# Designing an antibody Fv against Deinococcus dihydrodiol dehydrogenase

The target, dihydrodiol dehydrogenase from Deinococcus (possibly one domain of it): MTGEVRRPLVHIPGDAVGGGLRVDVLRDGQVRVRALPSGPDLLTGTLEEAAVLAGMLPGLSPAVLEALDWELGLMGLRGEGG

The starting Fv, numbered sequentially along each chain: VH: QVQLVQSGAEVKKPGSSVKVSCKASGYTITDGPIHWVRQAPGQGLEWMGWINPQRGTAQYNEKFKGRVTITADKSTSTAYMELSSLRSEDTAVYYCARGNDDFDYWGQGTTVTVSS VL: DIQMTQSPSSLSASVGDRVTITCKASQNIDDELAWYQQKPGKAPKSLISSATTLQSGVPSRFSGSGSGTDFTLTISSLQPEDFATYFCQQYLSLPYTFGQGTKVEIK

All structures and binding outcomes here are computed predictions, not measurements.

## Design 1

What do VH p.Arg55Tyr and VL p.Asn28Ile do to the starting design, our first baseline?

The design is predicted to bind worse. In the baseline, VH Arg55 in CDR-H2 rests against the target's Trp70, and VL Asn28 in CDR-L1 hydrogen-bonds to the target's Ser38. Isoleucine's side chain cannot make that bond, but the variant has no reliable model, so the cause stays open.

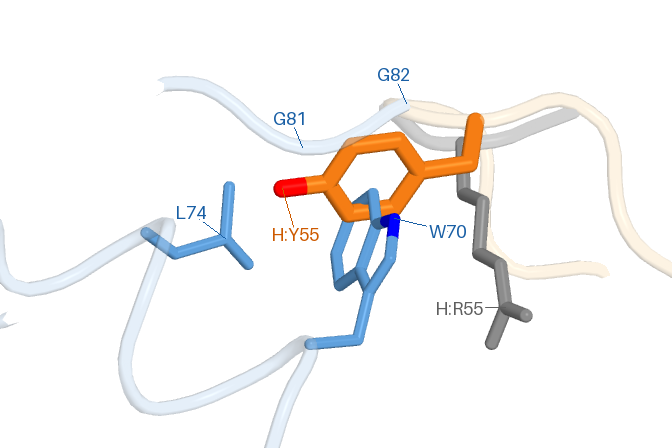
VH p.Arg55Tyr overlaid on the baseline pose near target Trp70 and Leu74, with the old side chain gray, the new one orange and target residues blue. The close-ups each come from a single predicted structure, whose polar contacts are dashed; some don't hold up in repeat predictions, and the text doesn't count them.

## Design 2

How does VH p.Arg55Leu fare alongside VH p.Asp101Glu?

The pair is expected to give a weaker binder. VH Asp101, in CDR-H3, hydrogen-bonds to the target's His11 and forms a salt bridge with its Arg22. Glutamate keeps the charge but reaches farther, while leucine changes the surface offered to Trp70. Either could matter, and no dependable pose emerges to distinguish them.

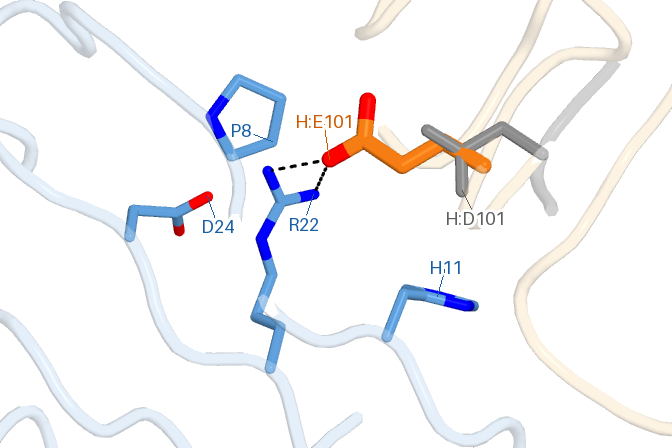
VH p.Asp101Glu with target His11, Arg22 and Asp24.

## Design 3

What follows from VH p.Asn100Thr and VL p.Ser93Tyr?

Predicted binding is far worse. VH Asn100 bonds to the target's His11 through its backbone, and VL Ser93 in CDR-L3 only grazes the target's Pro13–Asp15 loop. Branched threonine might shift the backbone, or bulky tyrosine might crowd that loop, but the variant's placement is too uncertain to tell.

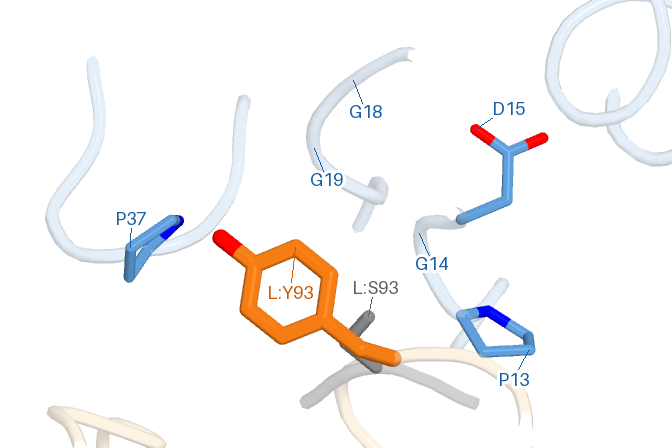
VL p.Ser93Tyr with target Pro13, Gly14 and Asp15.

## Design 4

Suppose the swaps are VL p.Asp30Asn and VL p.Tyr91Arg. What happens?

A much weaker binder is expected. VL Asp30 lies against the target's Pro37 and hydrogen-bonds to both the backbone and side chain of Ser38, while VL Tyr91 contacts His11 and bonds to it through the backbone. Removing a negative charge and adding a positive one near the target's Arg22 may be unfavorable, though no trustworthy pose confirms this.

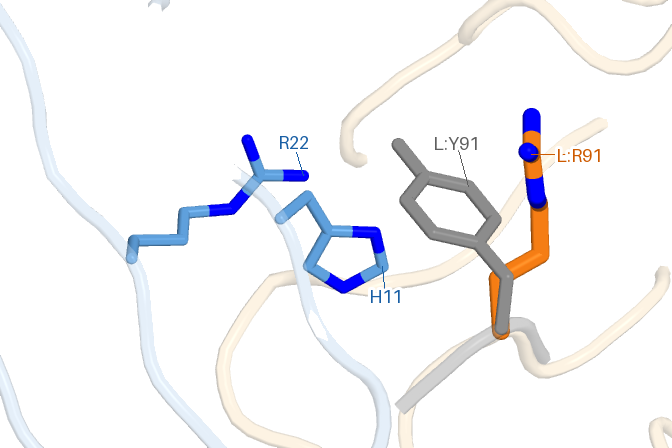
VL p.Tyr91Arg overlaid on the baseline pose beside target His11 and Arg22.

## Design 5

What if VH p.Asn52Arg accompanies VH p.Arg55Tyr?

This design is predicted to bind better, and both swaps enter the baseline. VH Asn52 only brushed the target's Trp70, whereas the longer, positive arginine forms a salt bridge with Glu71 on the same helix. VH Tyr55 keeps the contact with Trp70 and adds a hydrogen bond to its backbone. Elsewhere, VH Trp50 gains contact with the target's Pro13, and VH Gln54 leaves Trp70.

Tyr55 also appears in Design 1, so its effect evidently depends on the accompanying swap.

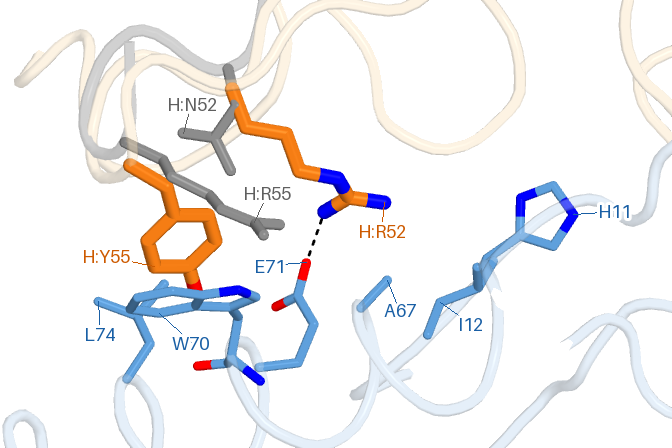
VH p.Asn52Arg and VH p.Arg55Tyr with target Ala67, Trp70, Glu71 and Leu74.

## Design 6

How does the new baseline respond to VL p.Tyr91Ile and VL p.Leu94Ala?

It is predicted to bind far worse. VL Tyr91 sits against the target's His11, and VL Leu94 covers Pro13 while sharing a backbone hydrogen bond with Gly14. Losing a ring and shortening a hydrophobic side chain plausibly loosens this fit, although the variant cannot be placed with confidence.

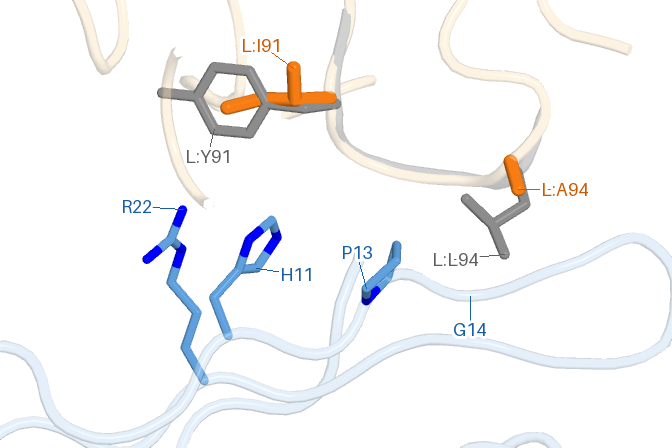
VL p.Tyr91Ile and VL p.Leu94Ala overlaid on the baseline pose near target His11, Pro13 and Gly14.

## Design 7

What is the effect of VL p.Ser93Ile with VL p.Tyr96Phe?

The result is expected to be a far weaker binder. VL Tyr96 leans on the target's Pro13, and phenylalanine keeps the ring, losing only the hydroxyl. Isoleucine adds branched bulk where serine skims the same target loop. With no credible pose, neither swap can be singled out.

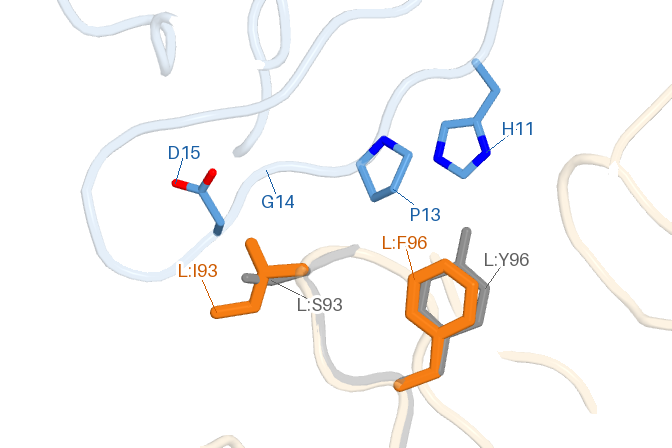
VL p.Ser93Ile and VL p.Tyr96Phe overlaid on the baseline pose near target Pro13, Gly14 and Asp15.

## Design 8

Where do VH p.Arg52Asn and VH p.Asp101Asn lead?

They lead to much worse predicted binding. Neutral asparagines can form neither baseline salt bridge, from VH Arg52 to the target's Glu71 or from VH Asp101 to its Arg22. Giving up both at once may explain the drop, but the modelled arrangement is unreliable.

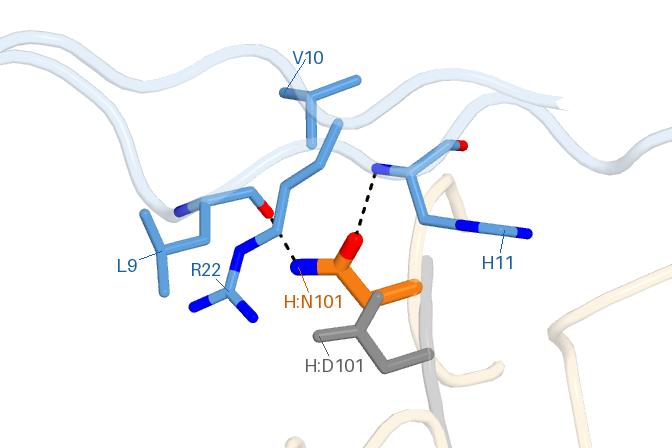
VH p.Asp101Asn with target His11 and Arg22.

## Design 9

How do VH p.Asp101Thr and VL p.Asp31Glu compare with the baseline?

Together they are expected to make a stronger binder, which becomes the baseline. VH Thr101 rests against the target's His11, giving up aspartate's hydrogen bond and salt bridge, and VH Asn100 loses its bond to His11 too. Meanwhile, VL Glu31 reaches the target's Arg34 to form a salt bridge, where the shorter aspartate had no lasting contact.

The new charge pair may outweigh the losses, especially as VL Glu32 still pairs with Arg22. The swaps are not tested separately, but an acid at VH 101 is evidently dispensable here.

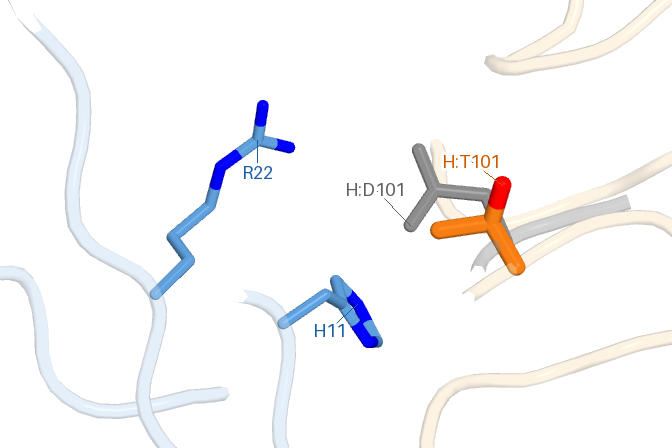
VH p.Asp101Thr with target His11 and Arg22.

## Design 10

What comes of VL p.Ser93Gly and VL p.Tyr96Asn?

The design is predicted to bind much worse. VL Asn96 makes no lasting target contact, so Pro13 loses the tyrosine ring beside it. VL Gly93 still skims the target's Pro13 and Gly14 but no longer Asp15, and VL Leu92 loses contact with the target's Leu36. Reduced nonpolar contact is a likely cause, perhaps compounded by glycine's flexibility.

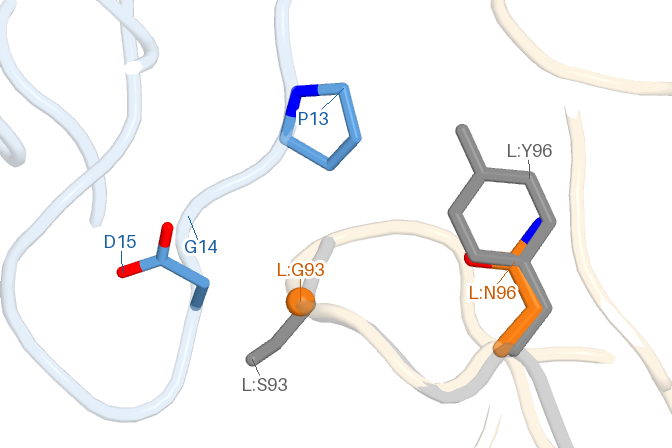
VL p.Ser93Gly and VL p.Tyr96Asn with target Pro13, Gly14 and Asp15.

## Design 11

What changes with VL p.Glu32Thr and VL p.Leu94Met?

Expect a much weaker binder. VL Thr32 touches the target's His11 but loses glutamate's hydrogen bond to it and the salt bridge to Arg22. VL Glu31 also lets go of Arg34, and VH Gln54 of Leu74. VL Met94 preserves leucine's contacts and adds the target's Asp15, while VH Tyr55 gains Glu66. These additions apparently cannot offset the losses, which suggests that the charge pairs matter.

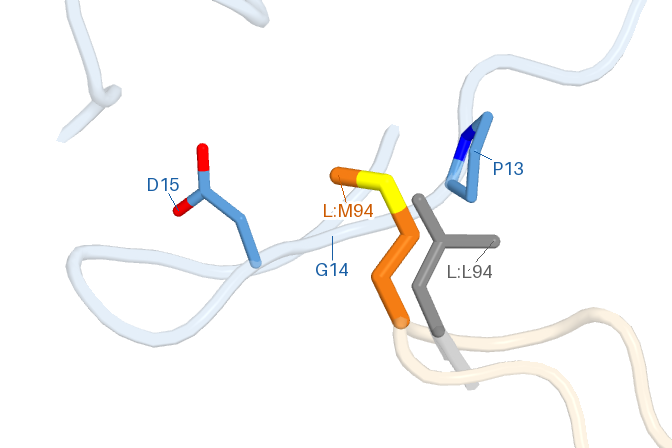
VL p.Leu94Met with target Pro13, Gly14 and Asp15.

## Design 12

How does the Fv fare with VH p.Arg52His and VL p.Leu94Gly?

Its predicted binding is far worse. Histidine is shorter than arginine and mostly neutral, making it a poorer partner for the target's Glu71. Glycine could retain the backbone bond to the target's Gly14 but has no side chain to cover Pro13. Both explanations are tentative, since the model settles on no convincing pose.

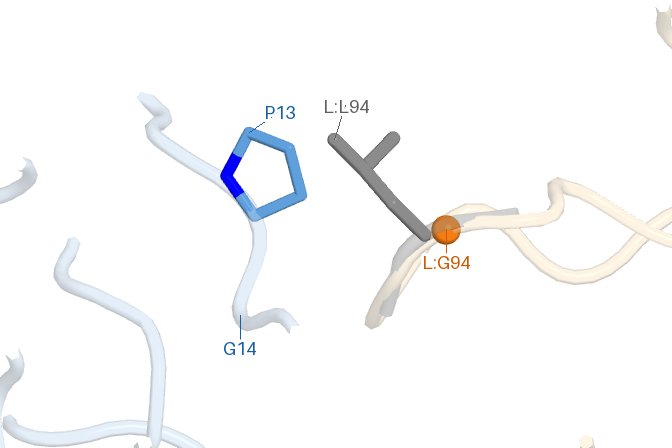
VL p.Leu94Gly overlaid on the baseline pose beside target Pro13 and Gly14.

## Design 13

What results from VH p.Tyr55Trp and VH p.Thr101Arg?

This combination is expected to be a far weaker binder. VH Trp55 spreads from the target's Trp70 onto Glu66 and Ala67, and VH Arg101 touches Pro8 as well as His11. However, VL Glu31 loses its salt bridge to Arg34, and VH Gln54 leaves Leu74. The larger side chains may displace the Fv, and arginine may be unwelcome near the target's Arg22. Touching more residues does not guarantee a better fit.

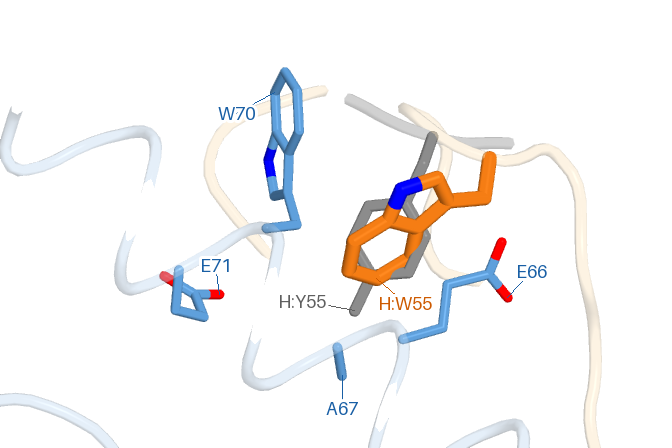
VH p.Tyr55Trp with target Glu66, Ala67, Trp70 and Glu71.

## Design 14

What do VL p.Asn28Ile and VL p.Leu92Val do together?

They are predicted to improve binding, and both join the baseline. VL Val92 keeps leucine's backbone bond to the target's Gly14 and its contacts with Leu36 and Pro37. VL Ile28 only grazes Pro37 and Ser38, and both VL 28 and VL Asp30 lose hydrogen bonds to Ser38. VH Tyr55 gains contact with the target's Ala67.

The compact valine may let the Fv settle more snugly, but the contacts do not clearly explain the gain.

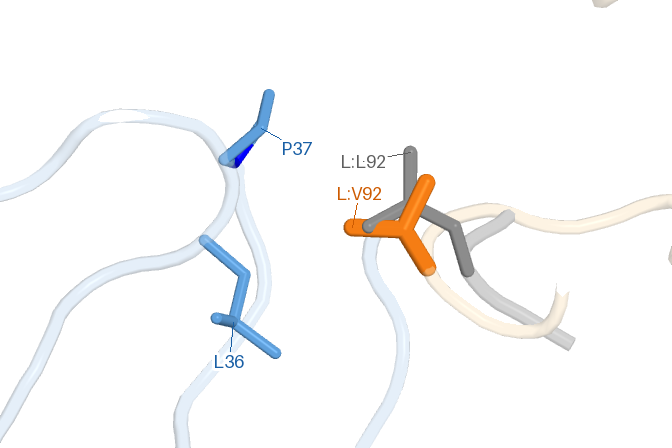
VL p.Leu92Val with target Leu36 and Pro37.

## Design 15

What happens when VL p.Ile28Asn is paired with VL p.Asp30Leu?

The design is predicted to bind far worse. VL Asn28 merely brushes the target's Pro37, without recovering its bond to Ser38. VL Leu30 lies against Arg34 and Pro37 but lacks aspartate's hydrogen bond to the Ser38 backbone. VL Glu31 also loses a salt bridge that it makes with Arg22 in the baseline, although VL Tyr91 regains a backbone bond to His11. The polar losses probably dominate.

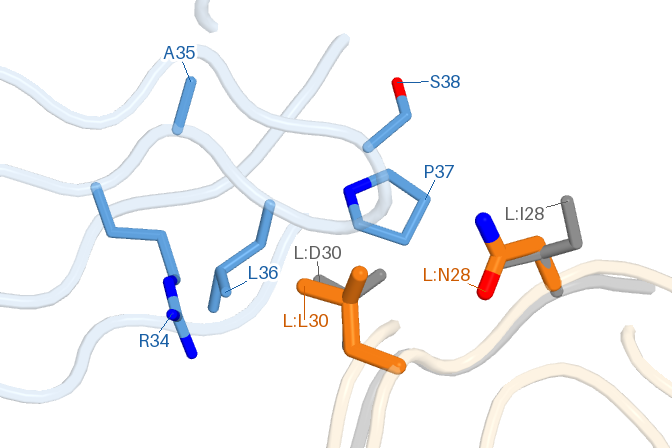
VL p.Ile28Asn and VL p.Asp30Leu with target Arg34, Pro37 and Ser38.

## Design 16

What is the outcome of VH p.Tyr55Arg with VL p.Val92Leu?

Restoring these starting residues is expected to give a weaker binder. VH Arg55 keeps contact with the target's Trp70 and forms a salt bridge with Glu66, but loses tyrosine's contact with Ala67 and hydrogen bond to Glu71. VL Leu92 retains Gly14 and Pro37 but loses Leu36. The new salt bridge seems not to repay the poorer fit at the two sites.

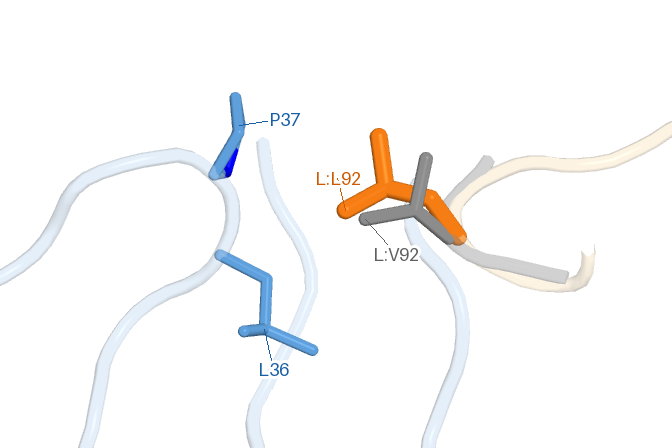
VL p.Val92Leu with target Leu36 and Pro37.

## The resulting design

Design 14 is the best overall and is predicted to bind far better than the start, with a confidently modelled interface. It carries VH p.Asn52Arg, p.Arg55Tyr and p.Asp101Thr, plus VL p.Asn28Ile, p.Asp31Glu and p.Leu92Val.

Its sequence: VH: QVQLVQSGAEVKKPGSSVKVSCKASGYTITDGPIHWVRQAPGQGLEWMGWIRPQYGTAQYNEKFKGRVTITADKSTSTAYMELSSLRSEDTAVYYCARGNTDFDYWGQGTTVTVSS VL: DIQMTQSPSSLSASVGDRVTITCKASQIIDEELAWYQQKPGKAPKSLISSATTLQSGVPSRFSGSGSGTDFTLTISSLQPEDFATYFCQQYVSLPYTFGQGTKVEIK

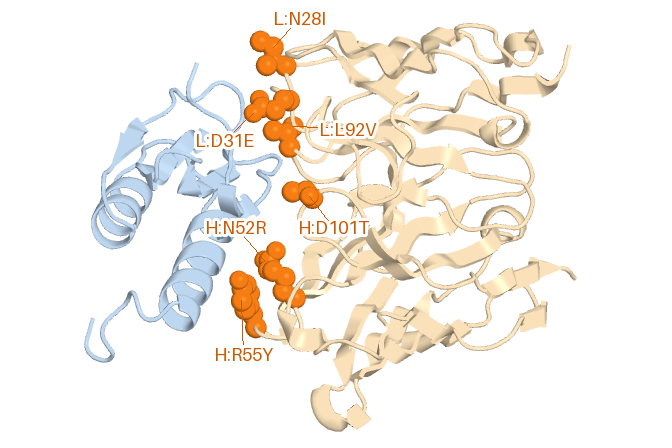
The final complex, with the target pale blue, the binder pale orange and side chains that differ from the start as orange spheres.

## What this target wants from a binder

Because every design changes two residues, these preferences are inferences. The predictions favor an acidic CDR-L1: VL Glu31 pairs with the target's Arg22 and Arg34, VL Glu32 engages Arg22 and His11, and VL Asp30 bonds to the Ser38 backbone.

They also favor rings and hydrophobic side chains around the target's His11–Gly14 stretch. VL Tyr91 and the small VH Thr101 flank His11, while VL Leu94, VL Tyr96 and VH Trp50 surround Pro13. VL Val92 fits against Leu36 and Pro37, and the backbones of VL 92 and 94 hold Gly14.

On the target's helix, VH Tyr55 offers a ring to Ala67 and Trp70 and a hydrogen bond to Glu71. VH Arg52 is worth keeping, although its earlier salt bridge is not among the final model's main contacts.

The predictions argue against removing the acids at VL 30 or 32, placing arginine at VL 91 or VH 101, shrinking VL 94 or 96, and replacing the small serine at VL 93.